Editing a nanobody against a CooT family nickel-binding protein

The target is a CooT family nickel-binding protein from Chloroflexota: MCLSNIFYVDSNGQQQEVMRDVAWMEAHDNGFLFVGLLGEQKFVQGEVRTIDFMDKHSVVLGVNIARHEQVSHASF

The starting nanobody is: QVQLQESGGGLVQPGGSLRLSCAASGSTSGTLSMGWYRQTPGNQRELVATIIGRFLILYADSLKGRFTISRENAENTVYLQMNSLKPEDTAIYYCKYSKSTGFGDTADYWGQGTQVTVSS

All structures and binding outcomes here are computed predictions, not measurements.

Trial 1 applies p.Ser33Leu, p.Phe55Asp and p.Gly104Gln to the starting nanobody and ranks worse. Neither design is placed reliably on the target, so contacts cannot explain the difference.

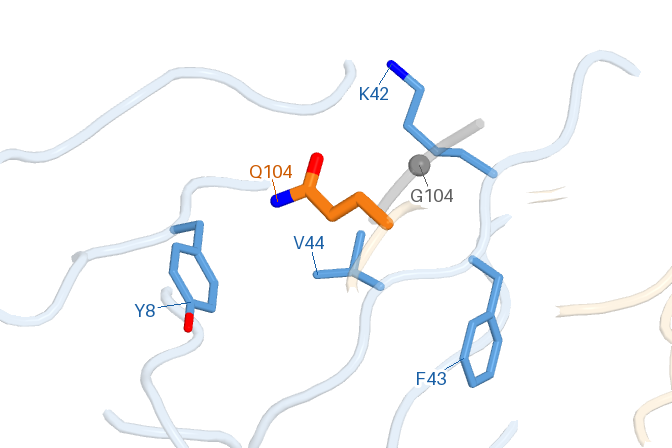
The p.Gly104Gln edit near target Tyr8, Phe43 and Val44, with the old side chain gray, the new one orange and target residues blue. Each close-up shows one of several predicted models, with close polar atoms joined by dashes; the text goes by what most predictions agree on, which may be fewer bonds.

Trial 2 pairs p.Leu32Thr with p.Leu56Lys, and predicted affinity is lower. Losing two hydrophobic side chains may be the cost, but there is no dependable model of the complex to check.

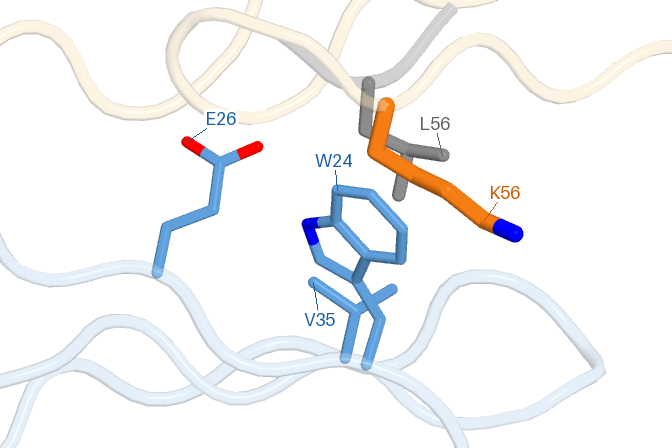
The p.Leu56Lys edit beside target Trp24, Glu26 and Val35.

Trial 3, p.Ser33Asn with p.Leu56Thr, ranks worse. The binding mode is again uncertain, and the starting nanobody remains the running best.

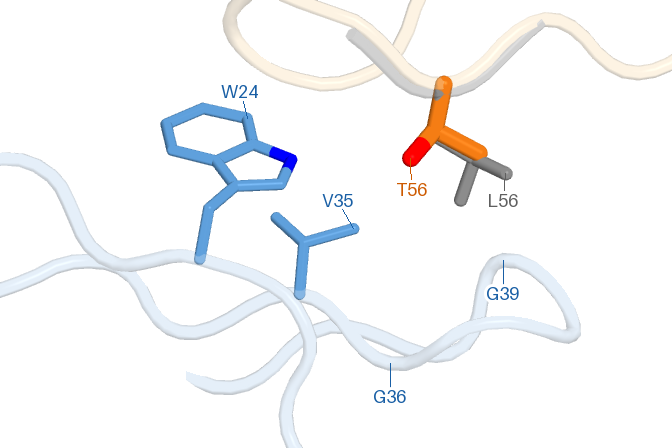
An overlay of p.Leu56Thr near target Trp24 and Val35.

Trial 4 combines p.Leu56Phe and p.Ser100Pro and is predicted to bind more tightly. A defined interface now appears: Phe56 in the nanobody's CDR2 lies against target Trp24 and Val35, and Pro100 in CDR3 rests on target Phe43. Both rings plausibly cover nonpolar surface on the target's strands, though their contributions cannot be separated. Both edits carry forward.

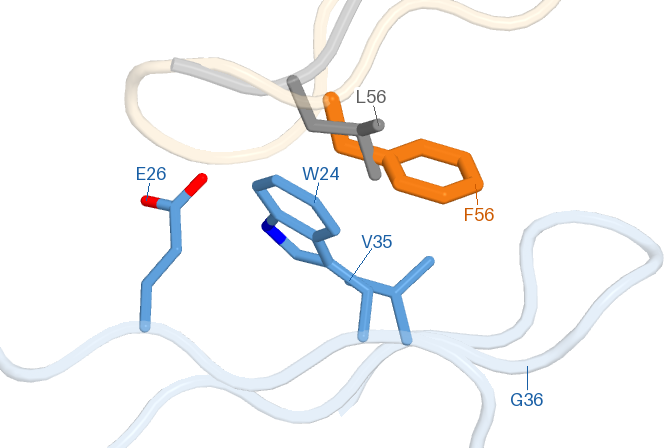
The p.Leu56Phe edit with target Trp24, Glu26 and Val35.

Trial 5 makes p.Phe56Ile and p.Pro100Tyr and ranks worse. The contacts with target Trp24, Val35 and Phe43 give way to an uncertain placement. The replacements also offer nonpolar surface, so shape probably matters at one or both sites.

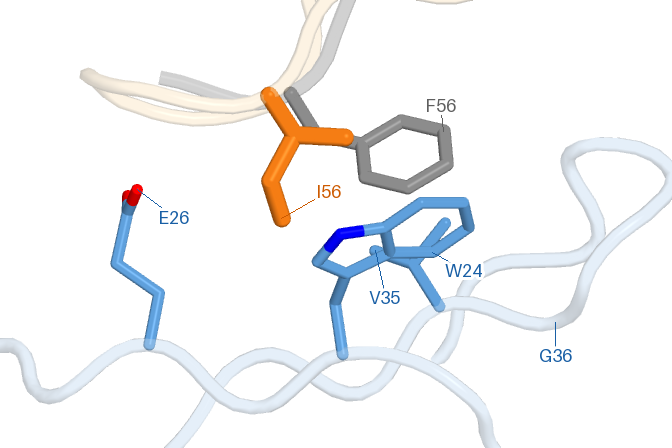
The p.Phe56Ile edit near target Trp24 and Val35.

In trial 6, p.Ser33Leu, p.Gly53Phe and p.Arg54Lys give a far lower predicted affinity. In the running best, nanobody Ser33 hydrogen-bonds to target Gln41, and nanobody Gly53 grazes target Glu26, His28 and Leu33. Nanobody Arg54 has a backbone hydrogen bond to target Glu26 and leans on target His28. The variant has no reliable placement, perhaps because leucine cannot make serine's bond or phenylalanine crowds the glycine site.

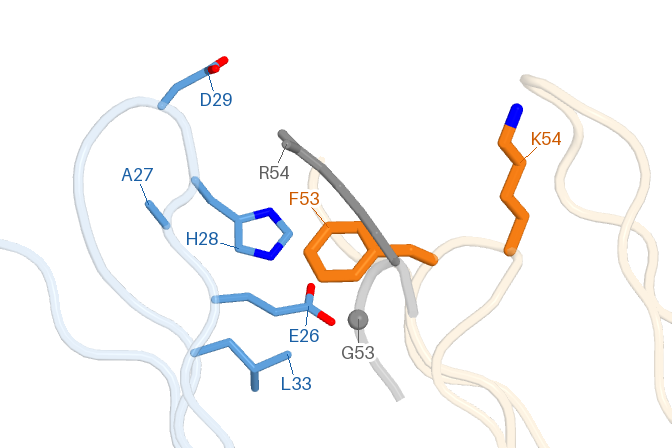
An overlay of p.Gly53Phe and p.Arg54Lys near target Glu26, His28 and Leu33.

Trial 7 introduces p.Ile52Tyr and p.Ser98Thr and ranks far better. Nanobody Tyr52 keeps isoleucine's contacts with target Val35, Gly39 and Gln41, gives up target Leu33 and adds a hydrogen bond to the target Gly39 backbone. Nanobody Thr98 sits against target Gln41, which serine only brushed. An added hydroxyl at one site and a methyl at the other seem to suit this partly polar patch. Nearby, target His28 gains a backbone hydrogen bond from nanobody Thr31 and meets nanobody Leu32 instead of Arg54, while that leucine leaves target Gln41. Both edits join the running best.

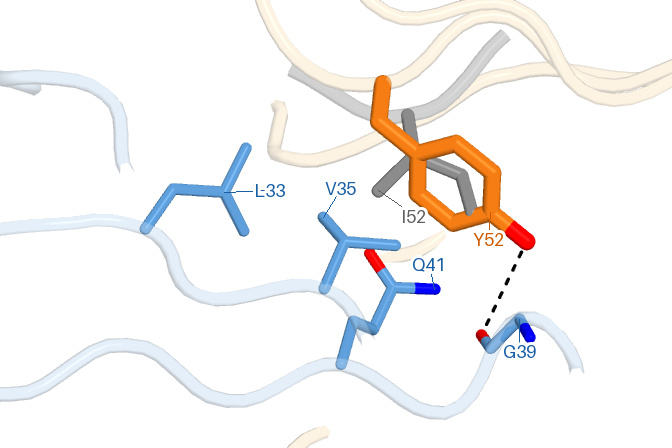
The p.Ile52Tyr edit among target Leu33, Val35, Gly39 and Gln41.

Trial 8, p.Gly53Ile with p.Phe56Ser, is expected to be a much weaker binder. No clear binding mode remains. Isoleucine may be too bulky beside target Glu26 and Leu33, and serine has no ring to cover target Trp24 and Val35.

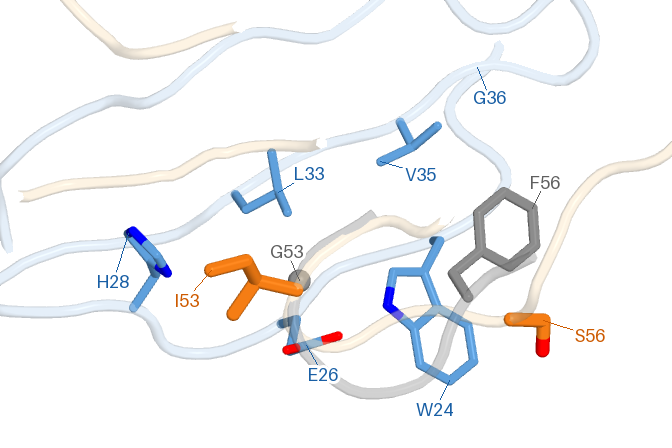
An overlay of p.Gly53Ile and p.Phe56Ser near target Trp24, Glu26, Leu33 and Val35.

With p.Leu32Ile and p.Arg54Ser, trial 9 ranks worse. Nanobody Ile32 still meets target Leu33 and Phe43 but trades target His28 for Gln41. Nanobody Ser54 keeps the backbone bond to target Glu26 and adds one from its side chain. These contacts give no clear cause, but show that an added hydrogen bond does not guarantee a better rank.

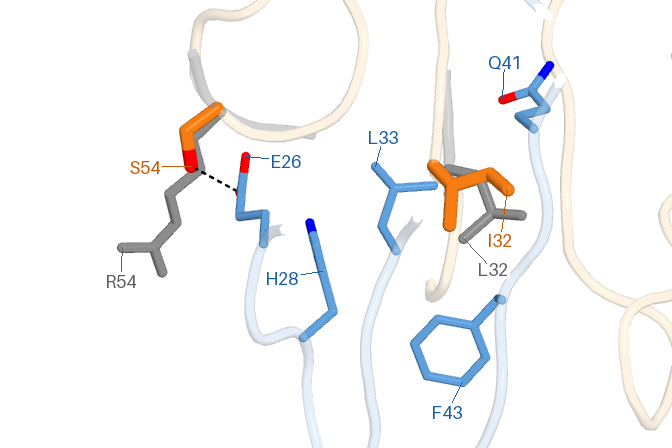
The p.Leu32Ile and p.Arg54Ser edits with target Glu26, His28, Gln41 and Phe43.

Trial 10 makes p.Gly30Ala and p.Leu32Val, and predicted affinity is far lower. Nanobody Leu32 reached target His28, Leu33 and Phe43, whereas the shorter valine holds no lasting contact, a likely cause. Alanine, like the glycine before it, only skims the target. Nanobody Thr31 now rests on target His28 and Phe43 but loses its backbone bond to the histidine.

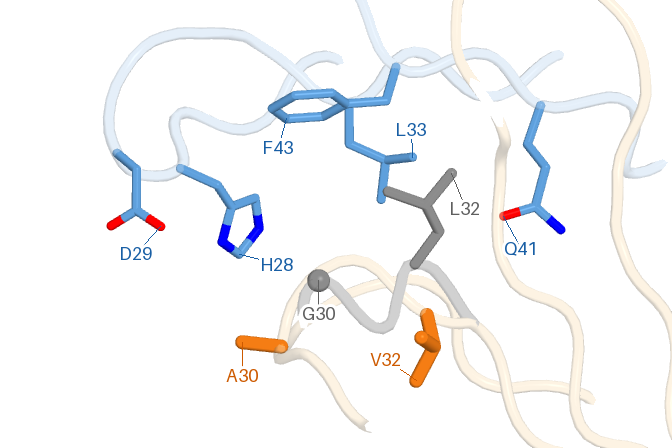
The p.Gly30Ala and p.Leu32Val edits near target His28, Leu33 and Phe43.

Trial 11 pairs p.Gly53His with p.Phe56Ile and ranks far worse. The nanobody cannot be positioned with confidence. As in trial 8, added bulk near target Glu26 comes with loss of the ring on target Trp24, and either could be responsible.

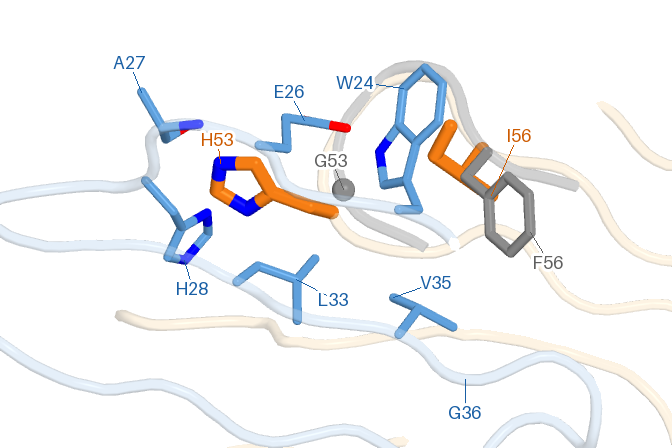
An overlay of p.Gly53His and p.Phe56Ile beside target Trp24, Glu26 and Val35.

Trial 12, p.Ser33Asp with p.Arg54Phe, is predicted to bind much more weakly. The original residues hydrogen-bond to target Gln41 and Glu26 respectively, while the variant's placement is unresolved. Adding an acid and removing a positive charge may be unfavorable near that glutamate.

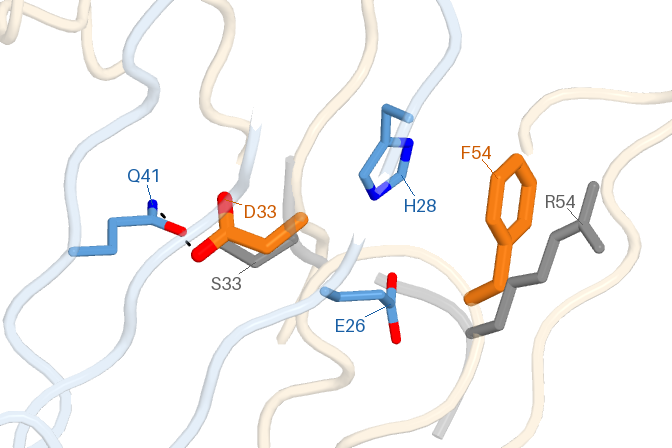
The p.Ser33Asp and p.Arg54Phe edits with target Glu26, His28 and Gln41.

Trial 13 introduces p.Phe56Ala and p.Phe103Thr and ranks far worse. Nanobody Ala56 touches target Trp24 but no longer Val35. Nanobody Thr103 retains target Val44 and bonds to the target Gln45 backbone, but loses target Tyr8 and Val18. The new bond apparently cannot replace the surface that the rings buried.

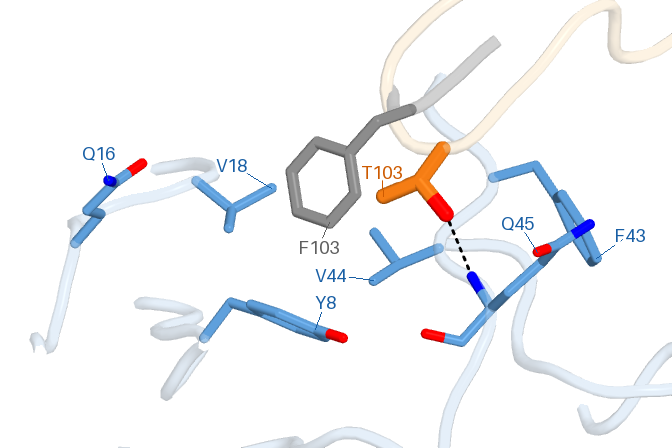
The p.Phe103Thr edit among target Tyr8, Val18, Val44 and Gln45.

In trial 14, p.Leu32Ile, p.Phe55Arg and p.Gly104Ser leave predicted affinity about unchanged. Nanobody Ile32 keeps leucine's partners this time, and nanobody Arg55 stays on target Trp24 but leaves Glu26. Nanobody Ser104 exchanges glycine's backbone bond with target Phe43 for contact with target Phe76. Hydrogen bonds form from nanobody Thr98 to target Gln41 and from the nanobody Gly102 and Phe103 backbones to target Gln45, while that phenylalanine loses target Val18. Gains and losses may cancel, and the trial 7 design remains the running best.

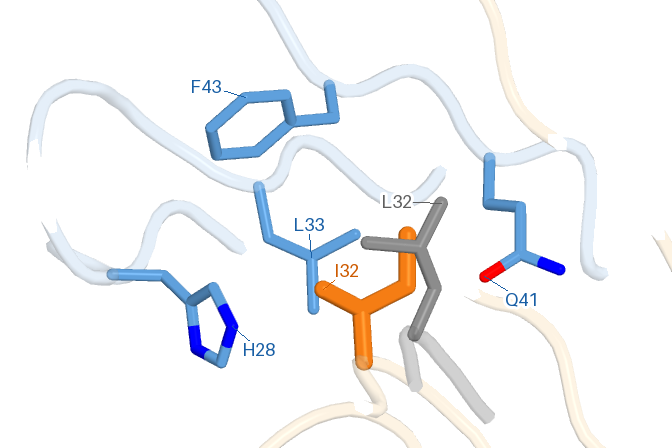
The p.Leu32Ile edit near target His28, Leu33 and Phe43.

Trial 15 combines p.Phe55Arg and p.Phe56Leu and is expected to be a far weaker binder. Nanobody Arg55 again keeps target Trp24 and loses Glu26, while nanobody Leu56 still meets target Trp24 and Val35. Since the arginine was tolerated in trial 14, leucine is the likelier cause: it may fit the same partners less well than a flat ring does.

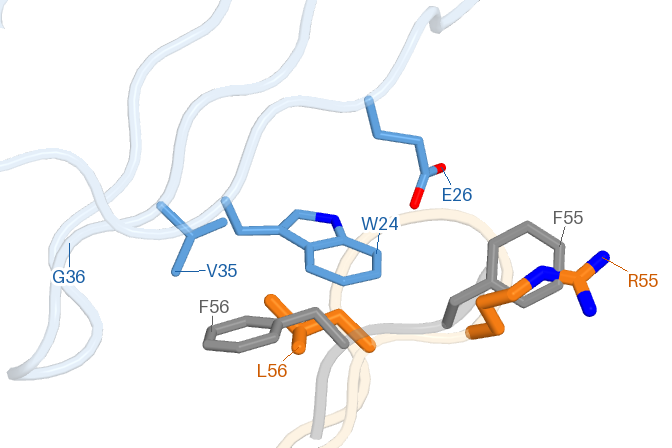
The p.Phe55Arg and p.Phe56Leu edits beside target Trp24, Glu26 and Val35.

Trial 16, p.Tyr52Lys with p.Gly53Gln, ranks far worse. The model offers no trustworthy arrangement. Flexible lysine probably cannot reproduce tyrosine's fit over target Val35, Gly39 and Gln41, and glutamine adds bulk where glycine approached target Glu26 and Leu33.

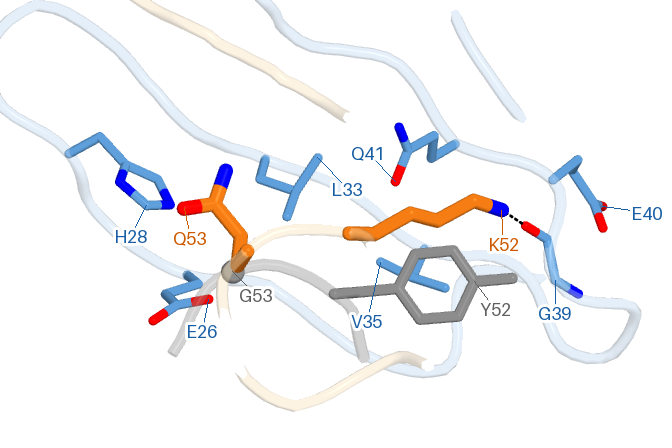
The p.Tyr52Lys and p.Gly53Gln edits with target Glu26, Val35, Gly39 and Gln41.

With p.Ser33Met and p.Phe56Tyr, trial 17 has a far lower predicted affinity. Its binding mode is uncertain. Methionine lacks the hydroxyl that bonded to target Gln41, and tyrosine brings one to the nonpolar contact with target Trp24 and Val35, where it may fit poorly.

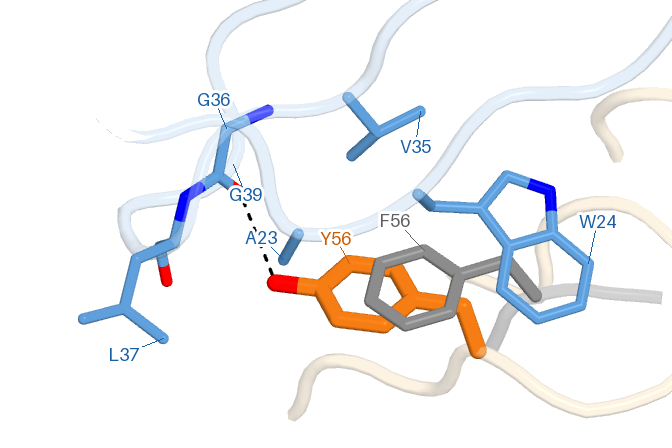
The p.Phe56Tyr edit near target Trp24, Val35 and Leu37.

Trial 18 makes p.Ser33Gly and p.Phe56Lys and ranks far worse. No convincing complex emerges. Removing the side chain that bonded to target Gln41 and putting a charge by target Trp24 and Val35 could each contribute.

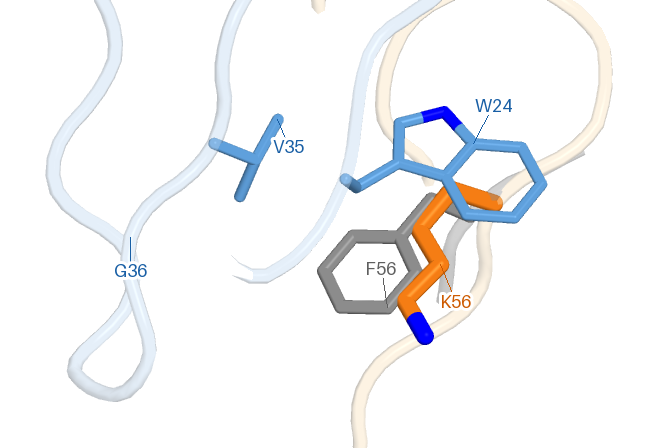
The p.Phe56Lys edit beside target Trp24, Val35 and Gly36.

Trial 19 combines p.Gly30Asn, p.Thr31Pro and p.Gly104Ser and is expected to be a stronger binder. Where glycine made only glancing contact, nanobody Asn30 lies against target His28 and hydrogen-bonds to it through both backbone and side chain. Nanobody Pro31 preserves threonine's backbone bond to that histidine and may stiffen CDR1. Nanobody Ser104 gives up the backbone bond with target Phe43, but meets target Val44 and Phe76 and bonds to the target Ser75 backbone. The bonds to target Gln41 and Gln45 and the loss of target Val18 recur from trial 14, suggesting that the shared serine rearranges CDR3. That trial was neutral, so the CDR1 edits may matter here, though none is isolated. All three edits are kept.

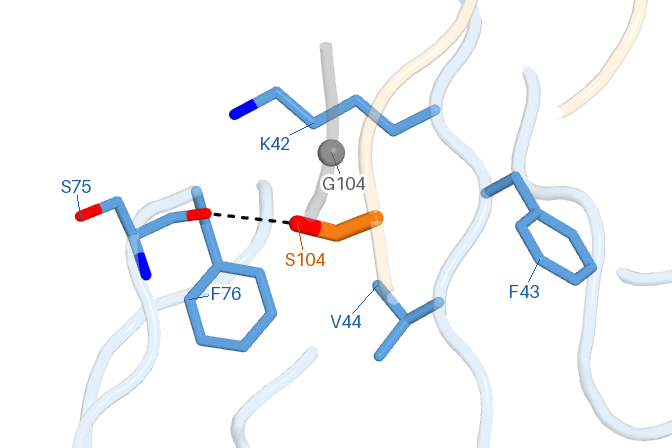
The p.Gly104Ser edit among target Phe43, Val44, Ser75 and Phe76.

The trial 19 design is the overall best and ranks far better than the start. It carries p.Gly30Asn, p.Thr31Pro, p.Ile52Tyr, p.Leu56Phe, p.Ser98Thr, p.Ser100Pro and p.Gly104Ser.

Its sequence is: QVQLQESGGGLVQPGGSLRLSCAASGSTSNPLSMGWYRQTPGNQRELVATIYGRFFILYADSLKGRFTISRENAENTVYLQMNSLKPEDTAIYYCKYTKPTGFSDTADYWGQGTQVTVSS

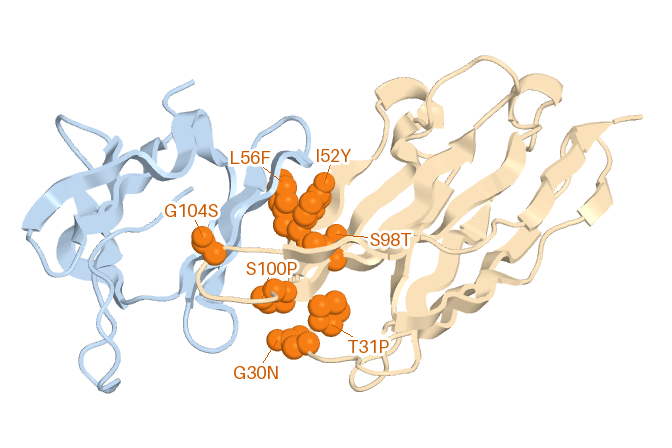
The final complex, with the target pale blue, the nanobody pale orange and side chains that differ from the start as orange spheres.

Against this target, the predictions favor well-fitted nonpolar side chains on the strands, supported by hydrogen bonds. In the nanobody's CDR2, that means Phe56 on target Trp24 and Val35, and Tyr52 reaching the target Gly39 backbone. In CDR1, it means a leucine-sized residue at 32 for target Leu33 and Phe43, a small hydroxyl at 33 for target Gln41, and Asn30 and Pro31 bonding to target His28. In CDR3, they favor Thr98 at target Gln41, Pro100 on target Phe43, an aromatic ring at 103 against target Tyr8 and Val44, and Ser104 by the target's C-terminal tail.

The predictions disfavor adding bulk at nanobody Gly53, shortening nanobody Leu32, removing the ring of nanobody Phe103, and replacing nanobody Ser33 or Phe56, even with similar residues. Every trial changes several positions at once, so each of these preferences is an inference from combined edits.